Substitutions in a minibinder against a Chryseobacterium lipoprotein

The target was a lipoprotein from the Chryseobacterium group.

Target sequence: MKYFLYIFFVLLSNCKQEKNELNENDIIGIVHQSNNIVNNITDNYYILDNRFKNPGKHSLEMTSNDITTIKKKIIEEGIDKLDSNLKFVKSCKKVCLSEITIKYKSGKVQHFIFDNYLYKSQINNRAYKKIASLEEVIAEIIMKKKIDPESVNVNI

Starting minibinder sequence: STEDLVYATFIEIEDSDDAEEAIELLEKAAALIEYFKENSDDEEMYKRLKLHLRMNILEVGLKFFANQ

Backbone model:
Amino acid sequence: MKYFLYIFFVLLSNCKQEKNELNENDIIGIVHQSNNIVNNITDNYYILDNRFKNPGKHSLEMTSNDITTIKKKIIEEGIDKLDSNLKFVKSCKKVCLSEITIKYKSGKVQHFIFDNYLYKSQINNRAYKKIASLEEVIAEIIMKKKIDPESVNVNI
Amino acid sequence: STEDLVYATFIEIEDSDDAEEAIELLEKAAALIEYFKENSDDEEMYKRLKLHLRMNILEVGLKFFANQ
Repeated sequence: MKYFLYIFFVLLSNCKQEKNELNENDIIGIVHQSNNIVNNITDNYYILDNRFKNPGKHSLEMTSNDITTIKKKIIEEGIDKLDSNLKFVKSCKKVCLSEITIKYKSGKVQHFIFDNYLYKSQINNRAYKKIASLEEVIAEIIMKKKIDPESVNVNI
Repeated sequence: STEDLVYATFIEIEDSDDAEEAIELLEKAAALIEYFKENSDDEEMYKRLKLHLRMNILEVGLKFFANQ
């Protein structure tokens, strides 16, 4: 009699079994902000305020492959397993801050705020390094869309 | 530190209302980043500074020069 209830609860658990692996379709929102530009990756637009020549909402022109690349980076680094609200802030100057927001199909939301000045002091912090490597992928894709590196005459 | 000077220069770029000033500040930041490379073994920090320089180049371009 007791084992019947136990078996019944086990069967119910199997019907609502959580996925052990995150897939790309489970990531429904990705927003990156650095400086004064807000990039909504998954909705494929960026926002400029009134200080810009053309304020308002603009297309990022992301391809499905671009968005998939970013989602795969989140999965590969296990970003979804990090605490939902991580702040790595020392300098308090907003210009050196980056922000990443990730929304999941489950309703989970992650917010990361990180100071790029801290990168050197955080070299042994796994969470910081994972978030910074995600930003690198995001930023490289955005810059290839907006500024052809070969067409910019700033020699480095 | 040199990286502190780079980030201070980025703050000046954000506060600039003049395209020629912003370009000069970008060139200053680029020079400071190359000085960092010549005087430090920290390749990861160098890559981060260059990444953020390129992000500031994008912002200056959109702010002063873009036609959309």

All structures and binding outcomes here were computed predictions of the interface, and none was checked by experiment.

The first round, Leu62Phe in the binder's third helix, gave a poorer predicted binder than the starting design. Leucine had rested against target Leu48 and Phe52, and the larger ring reached Ile37 and Tyr46 as well. Next door, however, binder Lys63 lost its contact with target Arg51 and its backbone hydrogen bond to target Lys53. Those losses may have outweighed the extra hydrophobic contact, and leucine stayed.

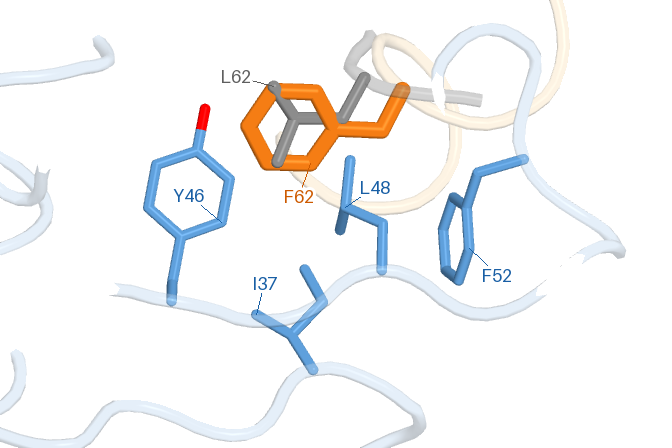
Leu62Phe, with the old side chain in gray, the new one in orange, and target Ile37, Tyr46, Leu48 and Phe52 in blue. Here and below, any dashes link polar atoms that lie close in one sampled model; some don't hold up in repeat predictions, and the text doesn't count them.

Leu51Arg, in the same helix, was predicted to destabilize the complex. The arginine kept leucine's contact with target Glu136 and added a salt bridge to it. Meanwhile binder Arg48 lost its salt bridge to target Glu135 and its hydrogen bond to the backbone of Ala132, bonding to target Tyr128 instead. A second arginine one helical turn away probably disturbed Arg48, and the substitution was dropped.

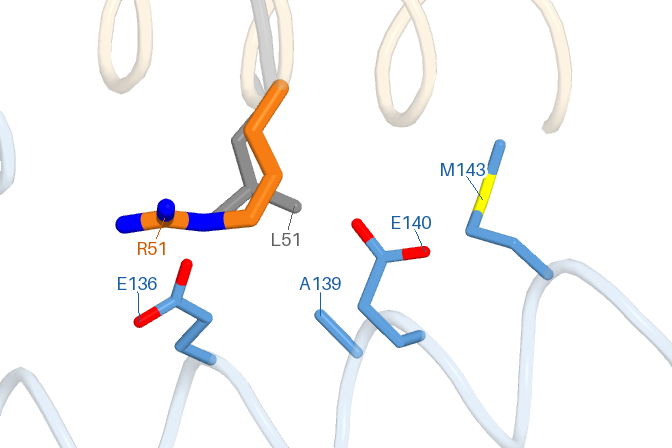
Leu51Arg beside target Glu136, Ala139, Glu140 and Met143.

Ala66Gly, in the binder's C-terminal loop, was predicted to be advantageous. Alanine had made a backbone hydrogen bond to target Asn54, whereas glycine only brushed Lys53 and Asn54. Farther away, binder Arg48 gained contact with target Ala132. The contacts did not clearly explain the gain, though glycine's backbone freedom may have let the tail settle with less strain. This became the best design so far.

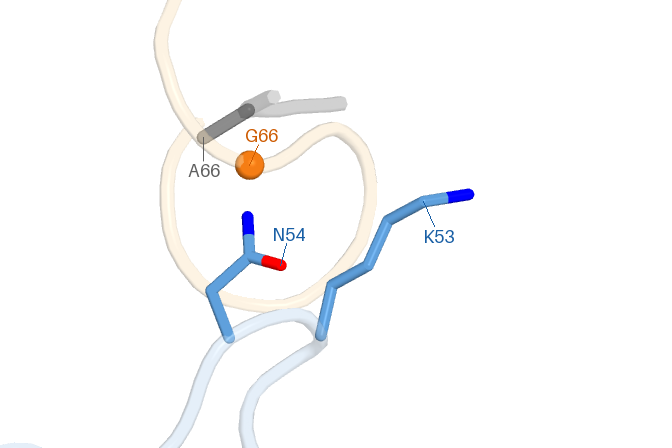
Ala66Gly near target Lys53 and Asn54.

With Gly66 in place, Glu44Gln, early in the third helix, was predicted to be tolerated. Removing the charge removed a salt bridge to target Lys129, leaving glutamine in marginal contact with Tyr119, and binder Arg48 lost its hold on target Ala132. The salt bridge therefore seemed dispensable, as exposed ion pairs often are. Without a gain, the substitution was not kept.

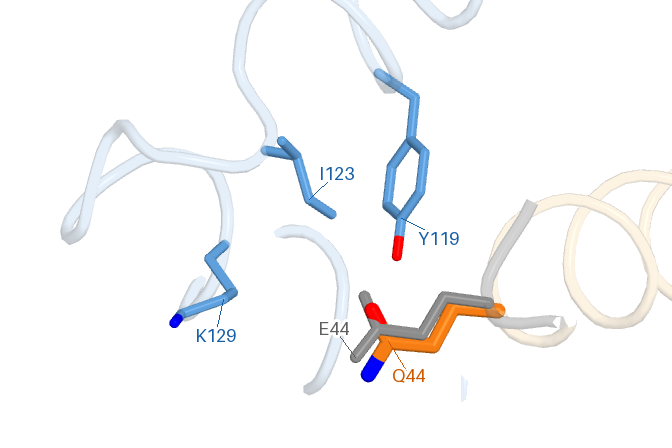
Glu44Gln with target Tyr119, Ile123 and Lys129.

Glu14Lys, in the first helix, made neither a better nor a poorer predicted binder. Glutamate had formed a hydrogen bond to target Asn36 and a salt bridge to Arg51 while lying against Val95. Lysine kept the Val95 contact and hydrogen-bonded to target Asn35. That new partner may have compensated for the charge reversal, but the best design so far retained glutamate.

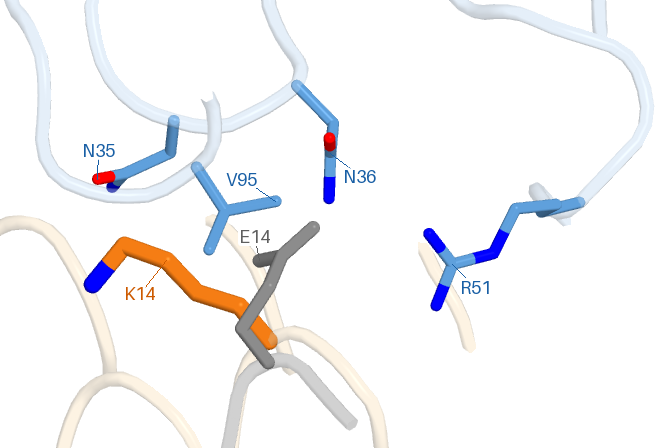
Glu14Lys among target Asn35, Asn36, Arg51 and Val95.

At the neighboring position, Asp15Tyr left predicted binding about the same and was set aside. Aspartate had no consistent target partner in that model, and tyrosine merely grazed target Val95. A large ring generally needs a surface to bury itself against, and this one apparently found too little.

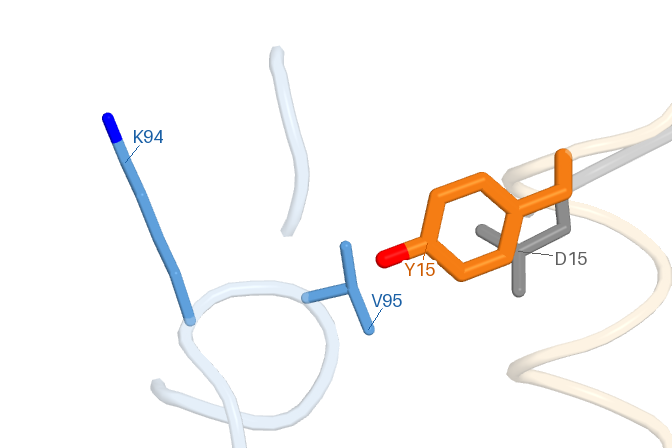
Asp15Tyr near target Lys94 and Val95.

In the second helix, Leu26Lys was predicted to be neutral. A faint contact with target Val154 gave way to a faint one with Val152. Elsewhere, binder Tyr7 gained contact with target Cys96, while binder Ala8 lost a backbone hydrogen bond to target Tyr117. Position 26 seemed too peripheral for its charge to matter, and leucine remained.

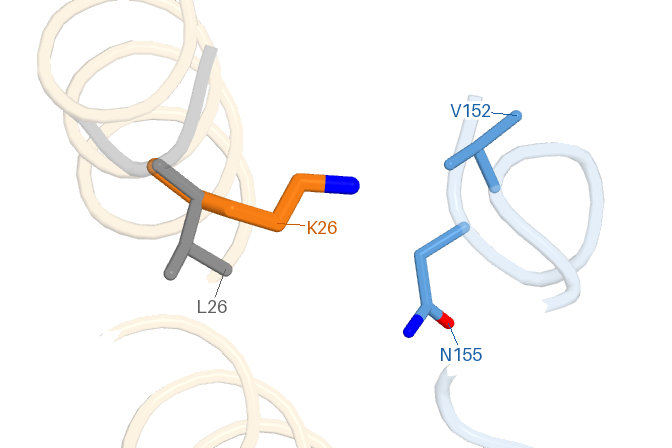
Leu26Lys with target Val152 and Asn155.

Asp4Val, near the start of the first helix, was predicted neither to stabilize nor to destabilize the complex. Both side chains only skimmed target Tyr117, and no other contacts changed. Exchanging an acid for a small hydrophobic group probably mattered little across so light a contact, and the substitution was not carried forward.

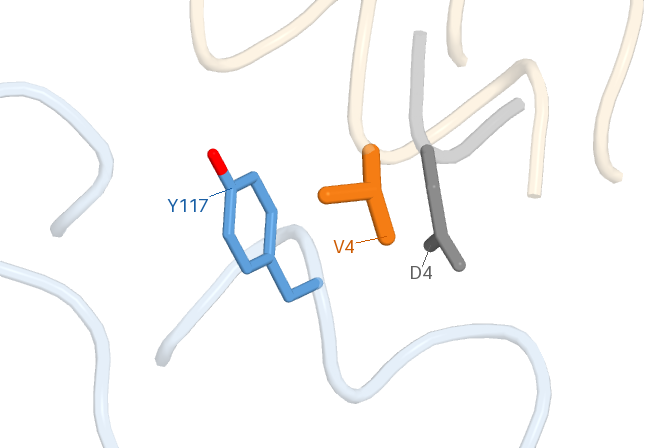
Asp4Val beside target Tyr117.

The next round, Leu62Tyr, was predicted to be tolerated. Like phenylalanine, tyrosine added target Ile37 and Tyr46 to the contacts with Leu48 and Phe52, but this time binder Lys63 kept its interactions. Binder Phe65 and Gln68 also reached target Ile156 and Lys146, respectively, while binder Arg48 lost target Ala132. A ring could thus fit here, although leucine was retained. Since the two rings were tried with different residues at position 66, their different outcomes could not be assigned to the hydroxyl alone.

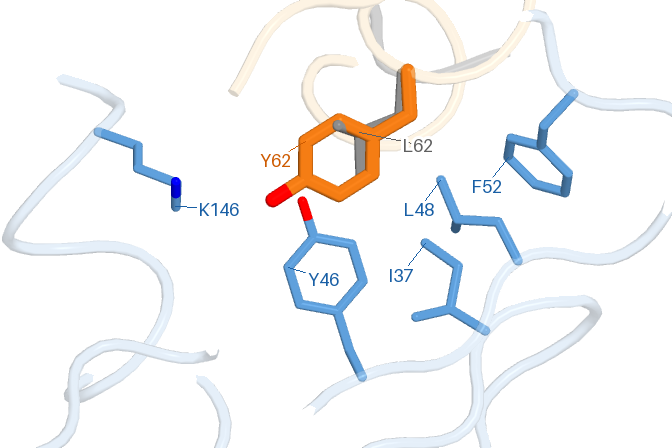
Leu62Tyr among target Ile37, Tyr46, Leu48, Phe52 and Lys146.

Lys63Arg, near the end of the third helix, produced a better predicted binder. Like lysine, arginine lay against target Arg51 and Phe52 and shared a backbone hydrogen bond with Lys53. Its charge came close to that of target Arg51, but flat guanidinium groups can stack despite their repulsion, which may have helped. Binder Asn56 also gained a hydrogen bond to target Asn35, and binder Leu58 replaced Glu59 against target Ile37, so the benefit could have been indirect. The best design so far now carried Arg63 and Gly66.

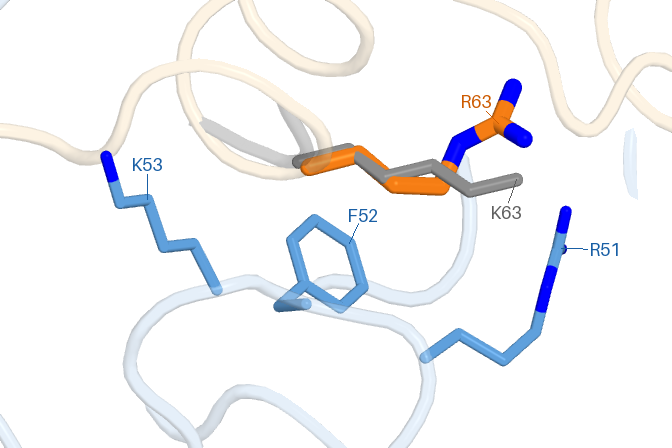
Lys63Arg beside target Arg51, Phe52 and Lys53.

Against this design, Arg54Lys, midway along the third helix, made no appreciable difference to predicted binding. Lysine preserved both the salt bridge to target Glu140 and the contact with Met143. A positive charge on a long aliphatic stem appeared to suit the site in either form, and arginine stayed.

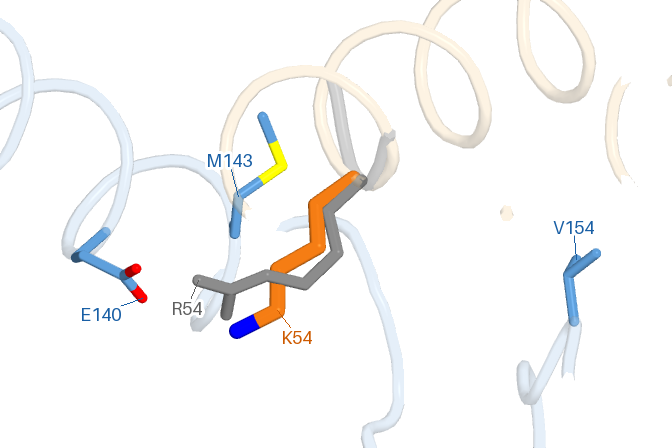
Arg54Lys with target Glu140, Met143 and Val154.

Met45Leu, earlier in that helix, yielded a comparable predicted binder and was not adopted. Methionine had leaned on target Tyr119, whereas leucine met Lys120, and binder Ile11 lost contact with target Cys96. One hydrophobic side chain seemed to serve about as well as the other.

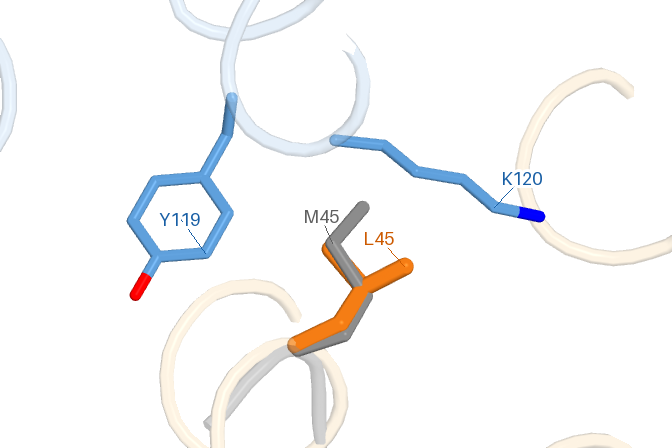
Met45Leu near target Tyr119 and Lys120.

Glu59Met, also in the third helix, was predicted to be tolerated. Methionine stayed against target Asn35 and Phe52, gave up glutamate's hydrogen bond to Asn36, and reached Ile37. Binder Leu58 lost target Ile37 at the same time, so the hydrophobic contact may simply have changed hands. Glutamate was retained.

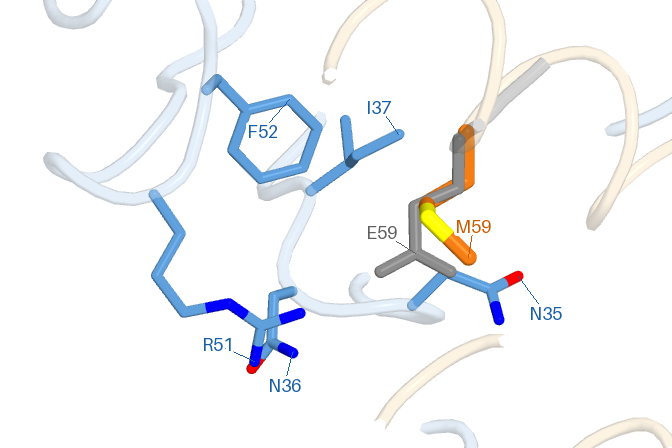
Glu59Met among target Asn35, Asn36, Ile37, Arg51 and Phe52.

Shortening a first-helix acid with Glu14Asp had a neutral predicted effect. Aspartate still hydrogen-bonded to target Asn36, paired with Arg51 and touched Val95. The backbone hydrogen bond to target Arg51 disappeared, as did the bond from binder Glu59 to target Asn36. Preserving the side chain's partners was apparently enough, but offered no advance over glutamate, which stayed.

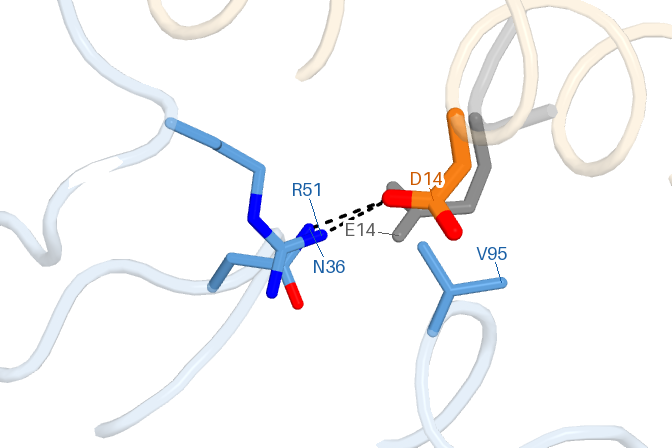
Glu14Asp with target Asn36, Arg51 and Val95.

Leu62Gln was about as good a predicted binder as the best design so far. Glutamine held on to target Phe52 but lost Leu48, and among other shifts binder Lys47 lost a salt bridge to target Glu136. That a polar residue was accepted suggested position 62 depended less on hydrophobicity than its surroundings implied. The substitution was not kept.

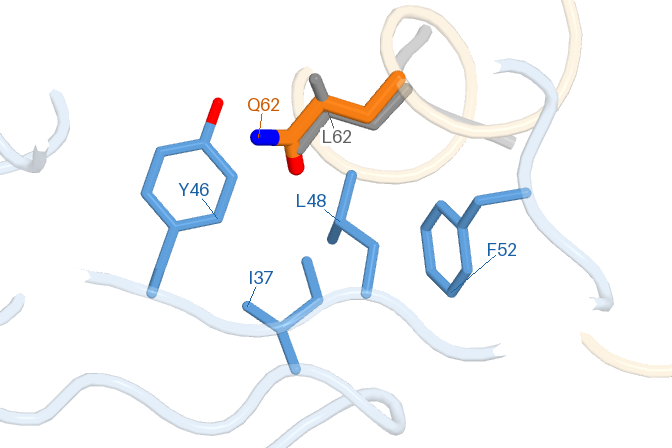
Leu62Gln beside target Ile37, Tyr46, Leu48 and Phe52.

With Leu51Phe, the predicted stability of the complex was essentially unchanged. Leucine had covered target Glu136, Ala139 and Glu140, while the ring left Glu140 and extended to Glu135 and Met143. Binder Lys47 lost its salt bridge to target Glu136, and binder Arg48 its hydrogen bond to the backbone of target Ala132. Broader coverage may have been offset by these polar losses, and leucine remained.

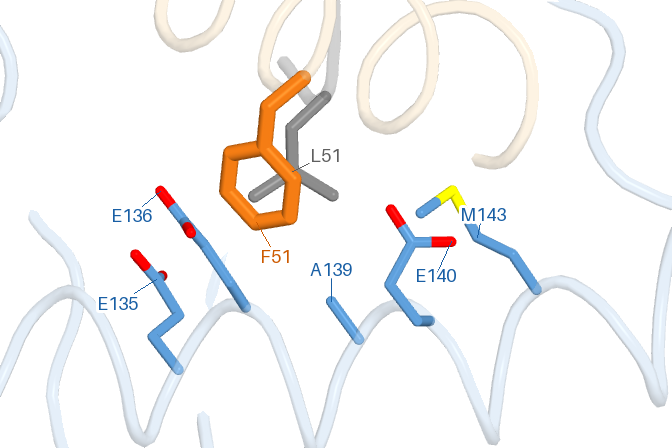
Leu51Phe against target Glu135, Glu136, Ala139, Glu140 and Met143.

Glu27Ala, in the second helix, was predicted to be tolerated but was not carried forward. Neither residue made lasting contact with the target, which probably explained why trimming the side chain mattered so little. Shifts elsewhere, including binder Ile57 leaving target Val154, had no evident net effect.

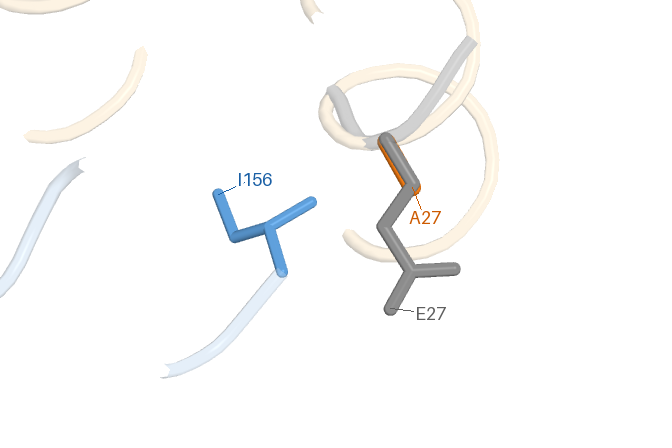
Glu27Ala with target Ile156.

Glu44Trp gave an equivalent predicted binder. Glutamate's hydrogen bond to target Tyr119 and salt bridge to Lys129 were replaced by contact between the indole ring and the same residues. Together with the glutamine result, this suggested a position that accepted very different chemistry. The best design so far kept glutamate.

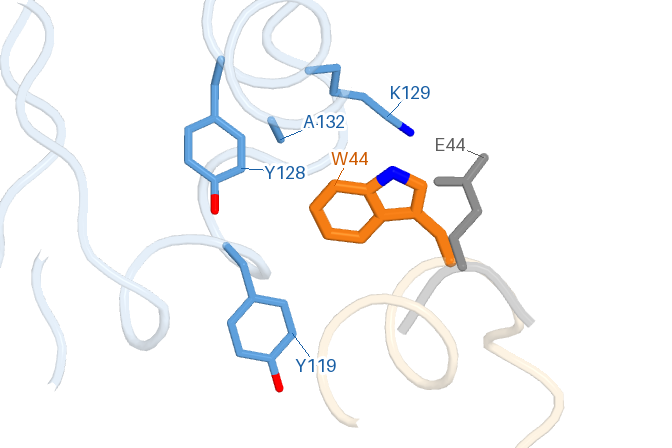
Glu44Trp among target Tyr119, Tyr128, Lys129 and Ala132.

Glu14Arg was predicted to be damaging and was discarded. Arginine kept the contact with target Val95 and the backbone hydrogen bond to target Arg51, but lost the salt bridge and the bond to Asn36. Binder Asn56, Ile11 and Ile57 also lost target Asn35, Cys96 and Val154, respectively. Charge reversal alone was an unlikely cause, since lysine had been tolerated in an earlier design. Unlike lysine, arginine found no replacement polar partner, which may have made the difference.

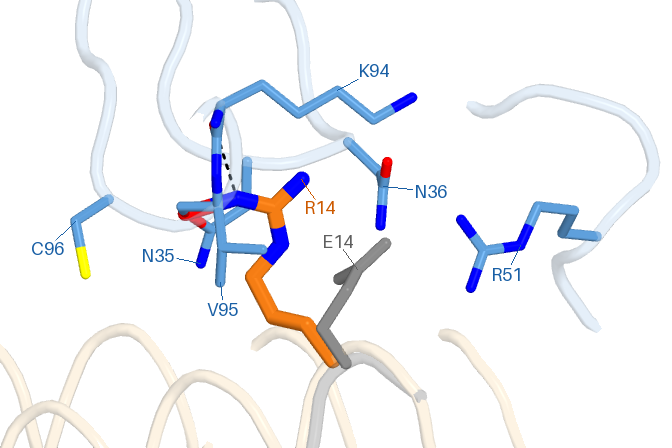
Glu14Arg with target Asn35, Asn36, Arg51, Lys94, Val95 and Cys96.

The best design overall combined Ala66Gly and Lys63Arg. It was a better predicted binder than the starting design, and its interface was modelled with confidence.

Final sequence: STEDLVYATFIEIEDSDDAEEAIELLEKAAALIEYFKENSDDEEMYKRLKLHLRMNILEVGLRFFGNQ

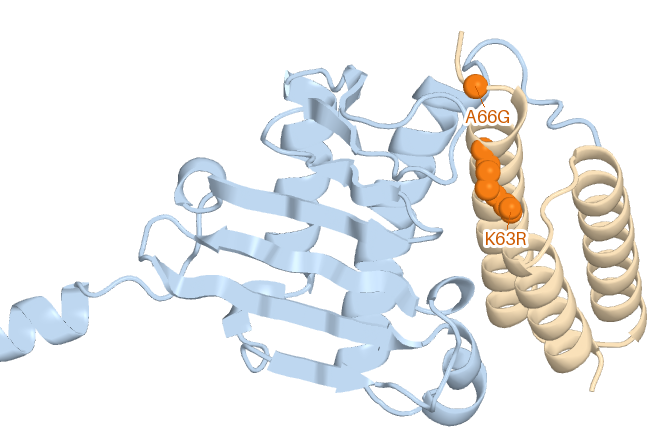
The whole final complex, with the target in pale blue, the binder in pale orange, and the Lys63Arg and Ala66Gly substitutions as orange spheres.

The predictions favored an interface carried mainly by the binder's third helix. Its basic Lys47, Arg48 and Arg54 met the acidic stretch of target Glu135, Glu136 and Glu140. Its hydrophobic Leu51, Met55, Ile57, Leu58 and Leu62 covered a surface that included target Ala139, Met143, Ile147, Val154, Leu48 and Phe52, while binder His52 and Asn56 hydrogen-bonded to target Asn116 and Asn35. From the first helix, Tyr7 lay against target Asn116 and Tyr117, and Ile11 against target Lys93 and Cys96. Many of these positions were never varied, so their importance was inferred from modelled contacts alone.

Among the positions tested, the predictions favored arginine at 63 and glycine at 66. They accepted either arginine or lysine at 54, leucine or phenylalanine at 51, and leucine, tyrosine or glutamine at 62. Position 14 did best with a side chain that hydrogen-bonded to target Asn35 or Asn36, while positions 4, 15, 26, 27, 44, 45 and 59 were indifferent to the changes tried. The predictions argued against arginine at 14 or 51 and, at least in the starting design, phenylalanine at 62. More broadly, they gave no reward for bulk or a new salt bridge that came at the expense of a neighboring residue's interactions.